# Fitting a helical minibinder to a PIN domain protein

How can a small binder cover a hydrophobic patch while accommodating the charges around it? This site on a PIN domain-containing protein from Candidatus Kaiserbacteria mixes aromatic and aliphatic side chains with acidic and basic ones, mostly on helices. All structures and outcomes here come from computed predictions of the interface, not from measurements.

Target sequence: MESSRPEIILDSNVWIALFHEEDSQHDKACKLFDEITEHILVPEYVLIEVASVLKNYKRNAEALAFVRTTLENTVTLLPAGVLAHEAGALFCERNDRLTFIDTALLVLSREYRIITFDKALAKAMASV

Starting binder: NLPREIFALAPQLGKALEKIGDEELVEAFLDEFYRLAHEAQATPDPSEPIQRMIEVIERAQAQ

Modelled complex:
């Protein structure tokens, strides 16, 4: 019986908090992660952002661990190309402070449960 | 949920490795951990590979 497994997407800020112990939201991310029972889906945009941010923080080992776990695990990696046109159109339309990646997650929120620590994105997802 | 269990262990490995200055040793720990992660995903009973992954983390922490 595999037809009802729910799927969950974590925003980059959740992954960053999980993989960077000095992040102010690290403990919150760990607690949230312990409660996940859903199948984890990782958009390629999120993979790119998390890896880049951890490298910029000089957390090379954590960046490698995140990338290798994402690529060498049985998670679903959602290709960026399936979203580019719809996220791009919405990004151009909204003229607000959401990043392109936030906007791509907003598009995905119509079909997937998304967890984020970003209040602006959370508010935008609640309005749609 | 095997993917979540592996994701729960990976940050602990990354943290342990950040204090190791020997890049070849860091790479060796990473390679062993992900070889075991592959084994866990390829077997009906992942308990043994998962336990071995925890032991990799412990050895890295002891460095």
């Amino acid at each position: 019986m595999e037809s009802s497994r729910p799927e969950i997407i974590l925003d980059s800020n959740v992954w960053i908090a999980l993989f960077h112990e000095e992040d102010s939201q690290h403990d919150k991310a760990c607690k949230l992660f312990d409660e996940i029972t859903e199948h984890i889906l990782v958009p390629e945009y999120v993979l790119i952002e998390v890896a880049s941010v951890l490298k910029n923080y000089k957390r090379n080992a954590e960046a490698l661990a995140f990338v290798r776990t994402t690529l060498e695990n049985t998670v679903t990696l959602l290709p960026a190309g399936v979203l580019a046109h719809e996220a791009g159109a919405l990004f151009c339309e909204r003229n607000d402070r959401l990043t392109f990646i936030d906007t791509a997650l907003l598009v995905l929120s119509r079909e997937y449960r998304i967890i984020t620590f970003d209040k602006a994105l959370a508010k935008a997802m609640a309005s749609v | 949920n095997l993917p979540r269990e592996i994701f729960a262990l990976a940050p602990q490995l990354g943290k342990a490795l950040e204090k190791i200055g020997d890049e070849e040793l860091v790479e060796a720990f990473l390679d062993e951990f992900y070889r075991l992660a592959h084994e866990a995903q390829a077997t009906p009973d992942p308990s043994e590979p998962i336990q071995r992954m925890i032991e990799v983390i412990e050895r890295a922490q002891a460095q």

Each variant is made from, and compared with, the parent sequence, meaning the best design so far.

## Along the target helix bearing Ala61 and Arg68

Binder Asp31, in helix 2, forms a salt bridge with target Arg68. What does Asp31Thr do?

Result: The modelled interaction gets weaker, and Asp31 stays. The variant cannot be placed reliably, but neutral threonine cannot form a salt bridge, which probably explains the loss.

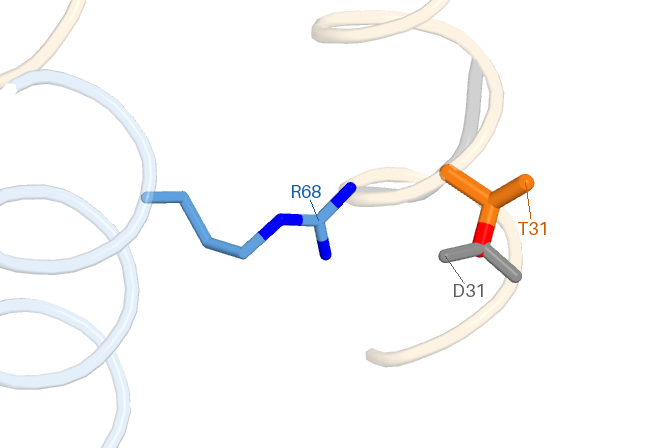
Asp31Thr beside target Arg68, with the old side chain gray, the new one orange and target residues blue. Throughout, dashed lines are the polar contacts of just the one model drawn; a bond that most other predictions lack is treated as absent in the text.

Binder Leu17, in helix 1, only grazes target Ala61. How does Leu17Arg fare?

Result: A large predicted loss, so leucine remains. No dependable structure emerges, and the faint original contact does not explain the effect. Leucine may support the binder's own fold.

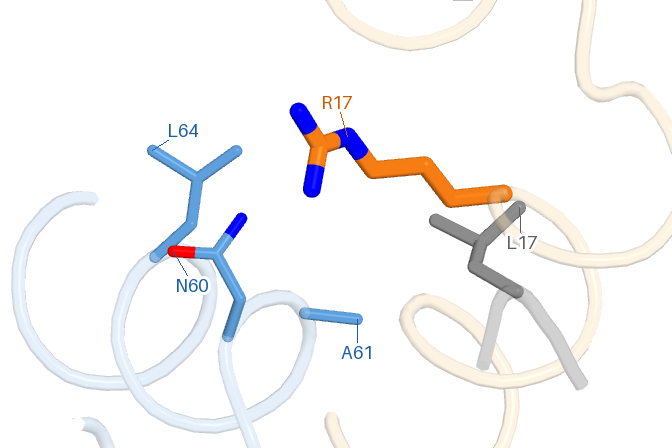
Leu17Arg with target Asn60, Ala61 and Leu64.

## The start of helix 1 and the aromatic patch

Binder Arg4 lies against target Phe33 and Ile36 and hydrogen-bonds to the backbone of Asp34 and Ile36. What follows from Arg4Tyr?

Result: The prediction is essentially unchanged, and Arg4 stays. Tyrosine keeps the backbone bond to target Ile36 and rests against Ile36 and Thr37, apparently an adequate substitute.

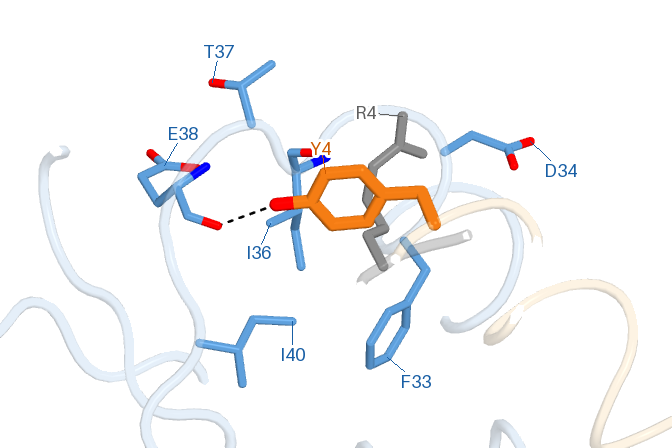
Arg4Tyr with target Phe33, Asp34, Ile36 and Thr37.

Binder Pro3 rests against target Thr74. Does Pro3Thr make a difference?

Result: The modelled interaction holds level, so the edit is not carried forward. Threonine hydrogen-bonds to target Thr74, perhaps an even trade for proline's packing.

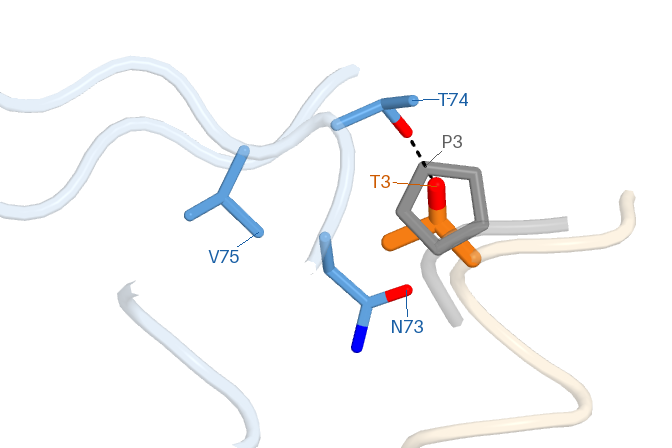
Pro3Thr with target Asn73, Thr74 and Val75.

Binder Phe7 sits among target Trp15, Phe19, Phe33, Thr69, Thr70 and Val75. What happens with Phe7His?

Result: A predicted loss, and phenylalanine is retained. The new arrangement is uncertain, but a smaller, more polar ring probably suits this largely hydrophobic pocket less well.

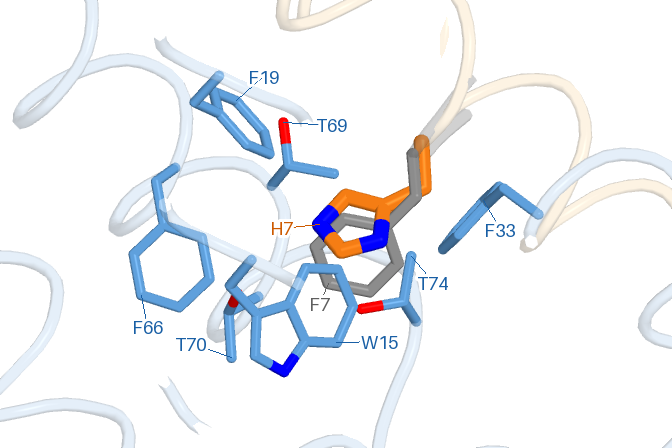
Phe7His with target Trp15, Phe19, Phe33, Phe66 and Thr69.

Binder Ile6 makes only glancing contact with target Thr69. What is the effect of Ile6Ala?

Result: The modelled interaction gets much weaker, so Ile6 stays. There is no trustworthy placement, and the old contact offers little explanation. Isoleucine's bulk might help position the helix.

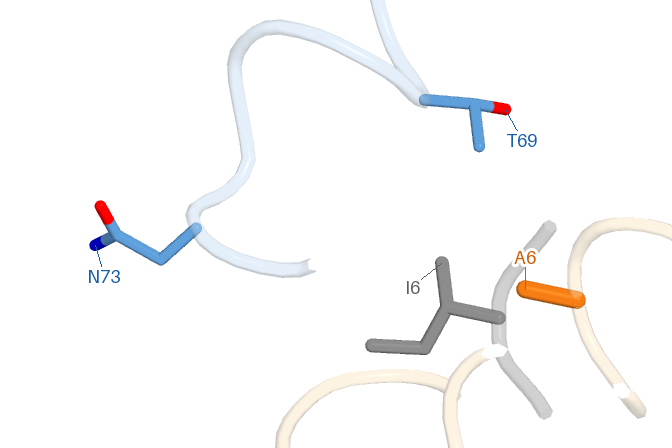
Ile6Ala with target Thr69 and Asn73.

Binder Arg4 combines packing at target Phe33 and Ile36 with hydrogen bonds to the target backbone. How does Arg4Met compare?

Result: This is a predicted loss, leaving the parent sequence unchanged. Methionine's contacts are unresolved, but its side chain cannot donate the hydrogen bond that both arginine and tyrosine make, a plausible cause.

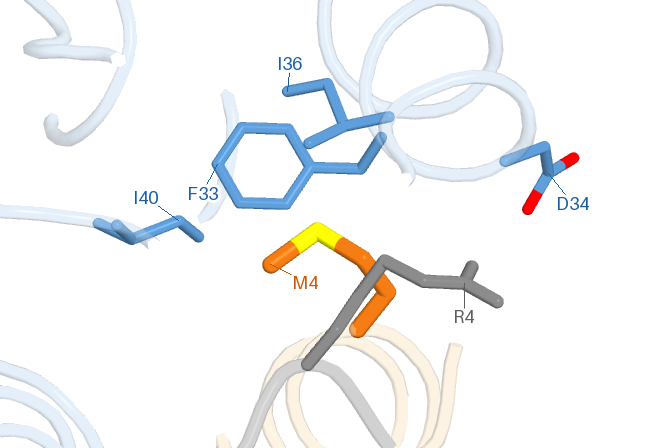
Arg4Met with target Phe33, Asp34, Ile36 and Ile40.

At the same binder position, where arginine meets target Phe33, Asp34 and Ile36, what does Arg4Trp do?

Result: The modelled interaction weakens, and arginine remains. Tryptophan just brushes target Phe33 and makes no backbone bond. Taken together, these substitutions suggest that reaching the target's Ile36 backbone matters more than charge or bulk.

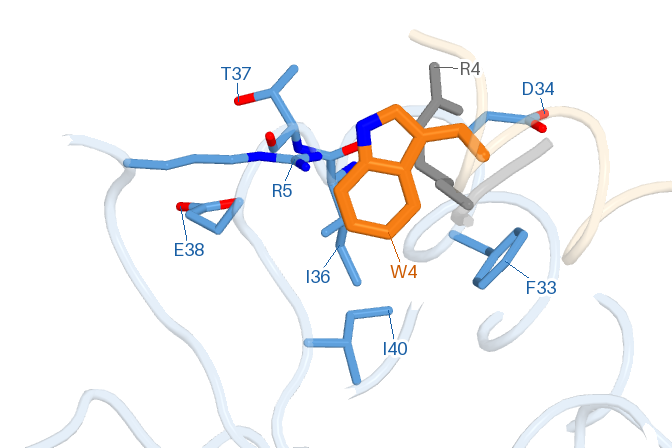
Arg4Trp with target Phe33, Asp34, Ile36 and Thr37.

Binder Ala10 nestles against target Phe19 and Thr69. What comes of Ala10Gly?

Result: The predicted loss is large, and alanine is kept. No reliable complex is available to inspect. Glycine removes a methyl group and makes helices more flexible, and either could contribute.

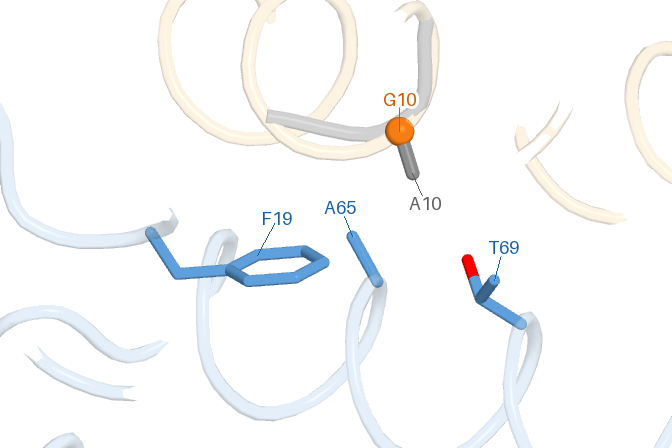
Ala10Gly with target Phe19, Ala65 and Thr69.

## Helix 1 facing target Glu62 and Ala65

Binder Glu18 contacts target Arg59 and lies near target Glu62, which shares its negative charge. How does Glu18Asn fare?

Result: The modelled interaction gets stronger, and this variant becomes the parent sequence. Asn18 settles against target Glu62. A neutral amide probably relieves repulsion while keeping the position polar.

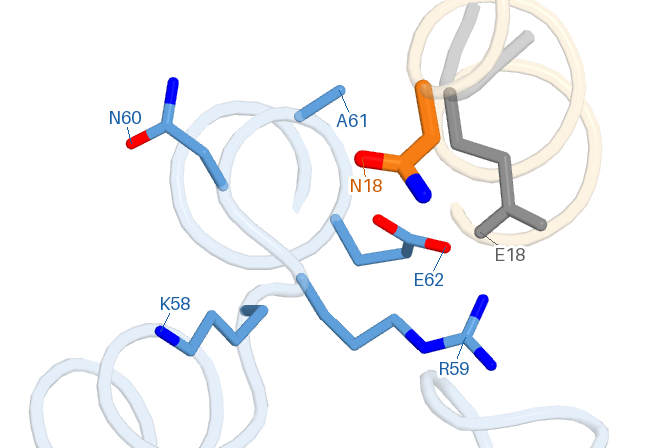
Glu18Asn with target Arg59, Asn60, Ala61 and Glu62.

In this parent sequence, binder Ala10 still touches target Phe19. What does Ala10Gly do alongside Asn18?

Result: Again a large predicted loss, so Ala10 stays. Glycine only skims target Phe19, Ala65 and Thr69. Target Thr74 gains a hydrogen bond from binder Gln41 but loses contact with binder Pro3. The repeat supports a need for alanine's packing or helix stability.

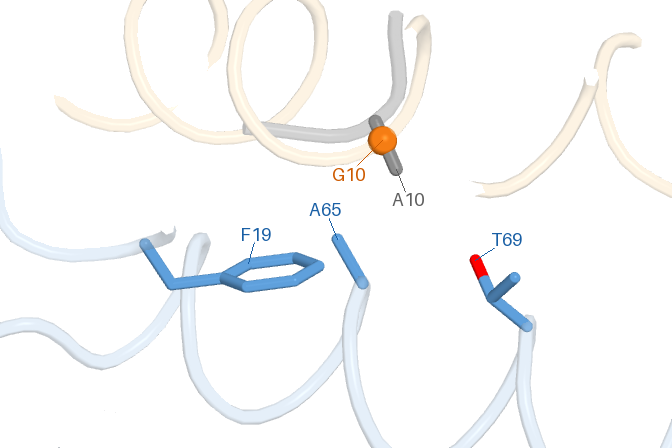
Ala10Gly with target Phe19, Ala65 and Thr69.

Binder Gly14 hardly reaches target Ala61, Glu62 and Ala65. What happens with Gly14Glu?

Result: A predicted gain, and the edit joins Asn18 in the parent sequence. Glu14 lies along target Ala61, Leu64 and Ala65 and forms a salt bridge with Arg68. Filling space and pairing charges probably both help. Contacts also shift elsewhere: binder Ala10 picks up target Ala65, while binder Phe7 leaves target Phe33 and Thr70.

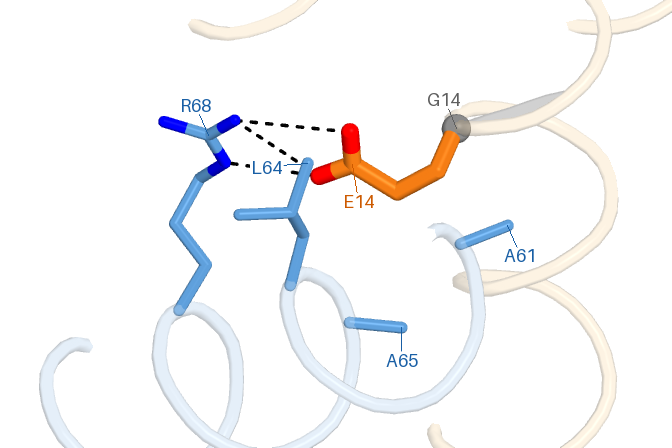
Gly14Glu with target Ala61, Leu64, Ala65 and Arg68, the old binder overlaid on the new pose.

Binder Pro11 now touches target Phe19, Glu62 and Ala65. What is the effect of Pro11Val?

Result: The modelled interaction strengthens, and Val11 is carried forward. Valine touches the same target residues, so its contacts alone do not explain the gain. Restoring the backbone NH that proline lacks may steady the helix, and binder Asn1 also gains contact with target Phe33.

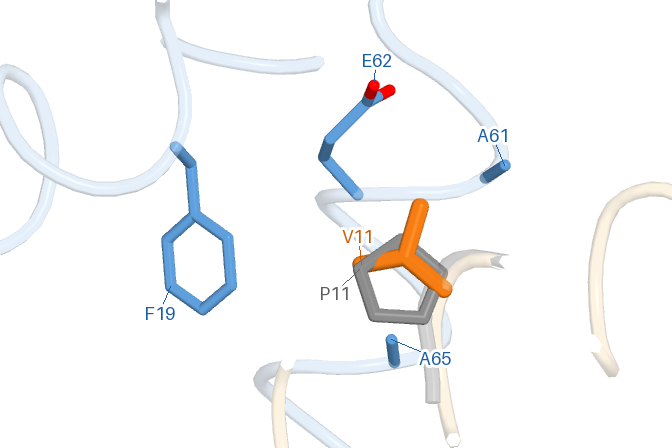
Pro11Val with target Phe19, Ala61, Glu62 and Ala65.

## Helix 2 facing target Arg68 and Glu72

Binder Leu30 leans on target Arg68. What does Leu30Tyr change?

Result: Little changes in the predicted interaction, and Leu30 stays. Tyrosine keeps the packing and adds a hydrogen bond to target Arg68, but binder His38 loses one to target Glu72. The two may offset each other.

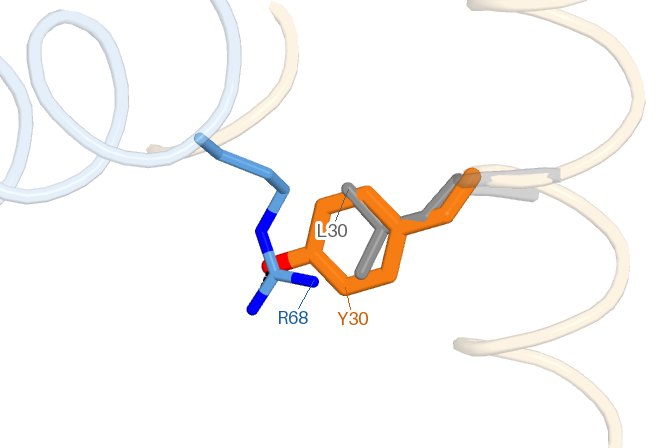
Leu30Tyr with target Arg68.

Binder His38 hydrogen-bonds to the backbone and side chain of target Glu72. How does His38Trp compare?

Result: There is no clear predicted gain or loss, so histidine remains. Tryptophan finds no consistent contact with the target, and binder Gln41 loses its bond to the target's Thr74 backbone. These bonds may add little because water can satisfy the same groups.

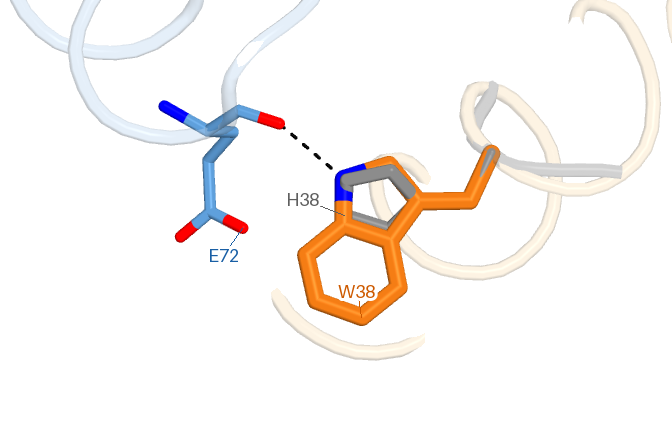
His38Trp with target Glu72.

Binder Tyr34 lies across target Arg68, Thr69 and Glu72 and hydrogen-bonds to Thr69. What follows from Tyr34Arg?

Result: The modelled interaction gets weaker, and tyrosine is retained. Arginine forms a salt bridge with target Glu72 but gives up Arg68 and Thr69, while binder His38 and Gln41 lose hydrogen bonds. The charge pair apparently cannot replace the ring's broader fit.

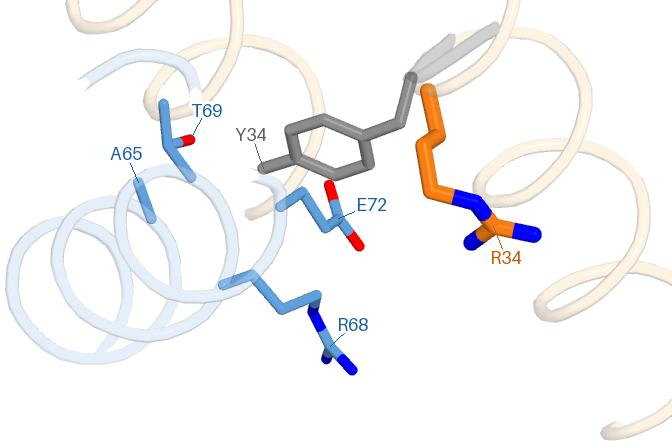
Tyr34Arg with target Ala65, Arg68, Thr69 and Glu72.

## The whole interface

The best design combines Pro11Val, Gly14Glu and Glu18Asn. It shows a large predicted gain over the start, and its interface is modelled with confidence.

Final binder: NLPREIFALAVQLEKALNKIGDEELVEAFLDEFYRLAHEAQATPDPSEPIQRMIEVIERAQAQ

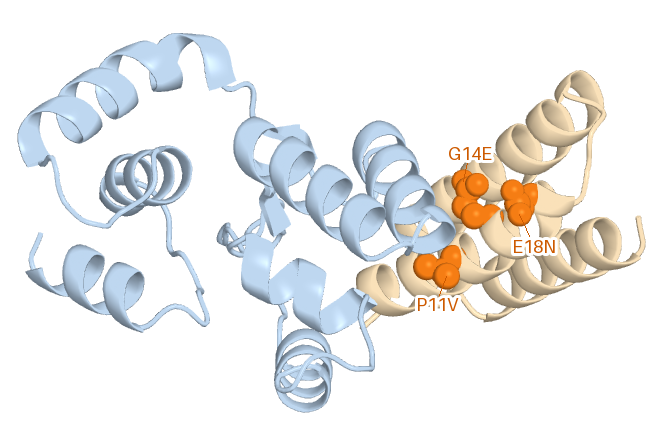
The final complex, with the target pale blue, the binder pale orange and the side chains changed by Pro11Val, Gly14Glu and Glu18Asn as orange spheres.

On binder helix 1, the predictions favor a hydrophobic center. Phe7 sits among target Trp15, Phe19, Phe66, Thr69 and Val75, with binder Ala10 and Val11 supplying compact nonpolar side chains nearby. Around that center, they favor a hydrogen-bond donor at position 4 that reaches the target backbone, glutamate at 14 to pair with target Arg68, and neutral asparagine over glutamate at 18. Binder Ile6 and Leu17 are worth keeping despite their sparse starting contacts.

On binder helix 2, the predictions favor aromatic Tyr34 across target Arg68, Thr69 and Glu72, and aspartate over threonine at 31. Positions 30 and 38 tolerate the aromatic replacements tried, without benefit.

The binder choices predicted to be less favorable, and so best avoided, are methionine or tryptophan at 4, alanine at 6, histidine at 7, glycine at 10 or 14, proline at 11, and arginine at 17 or 34.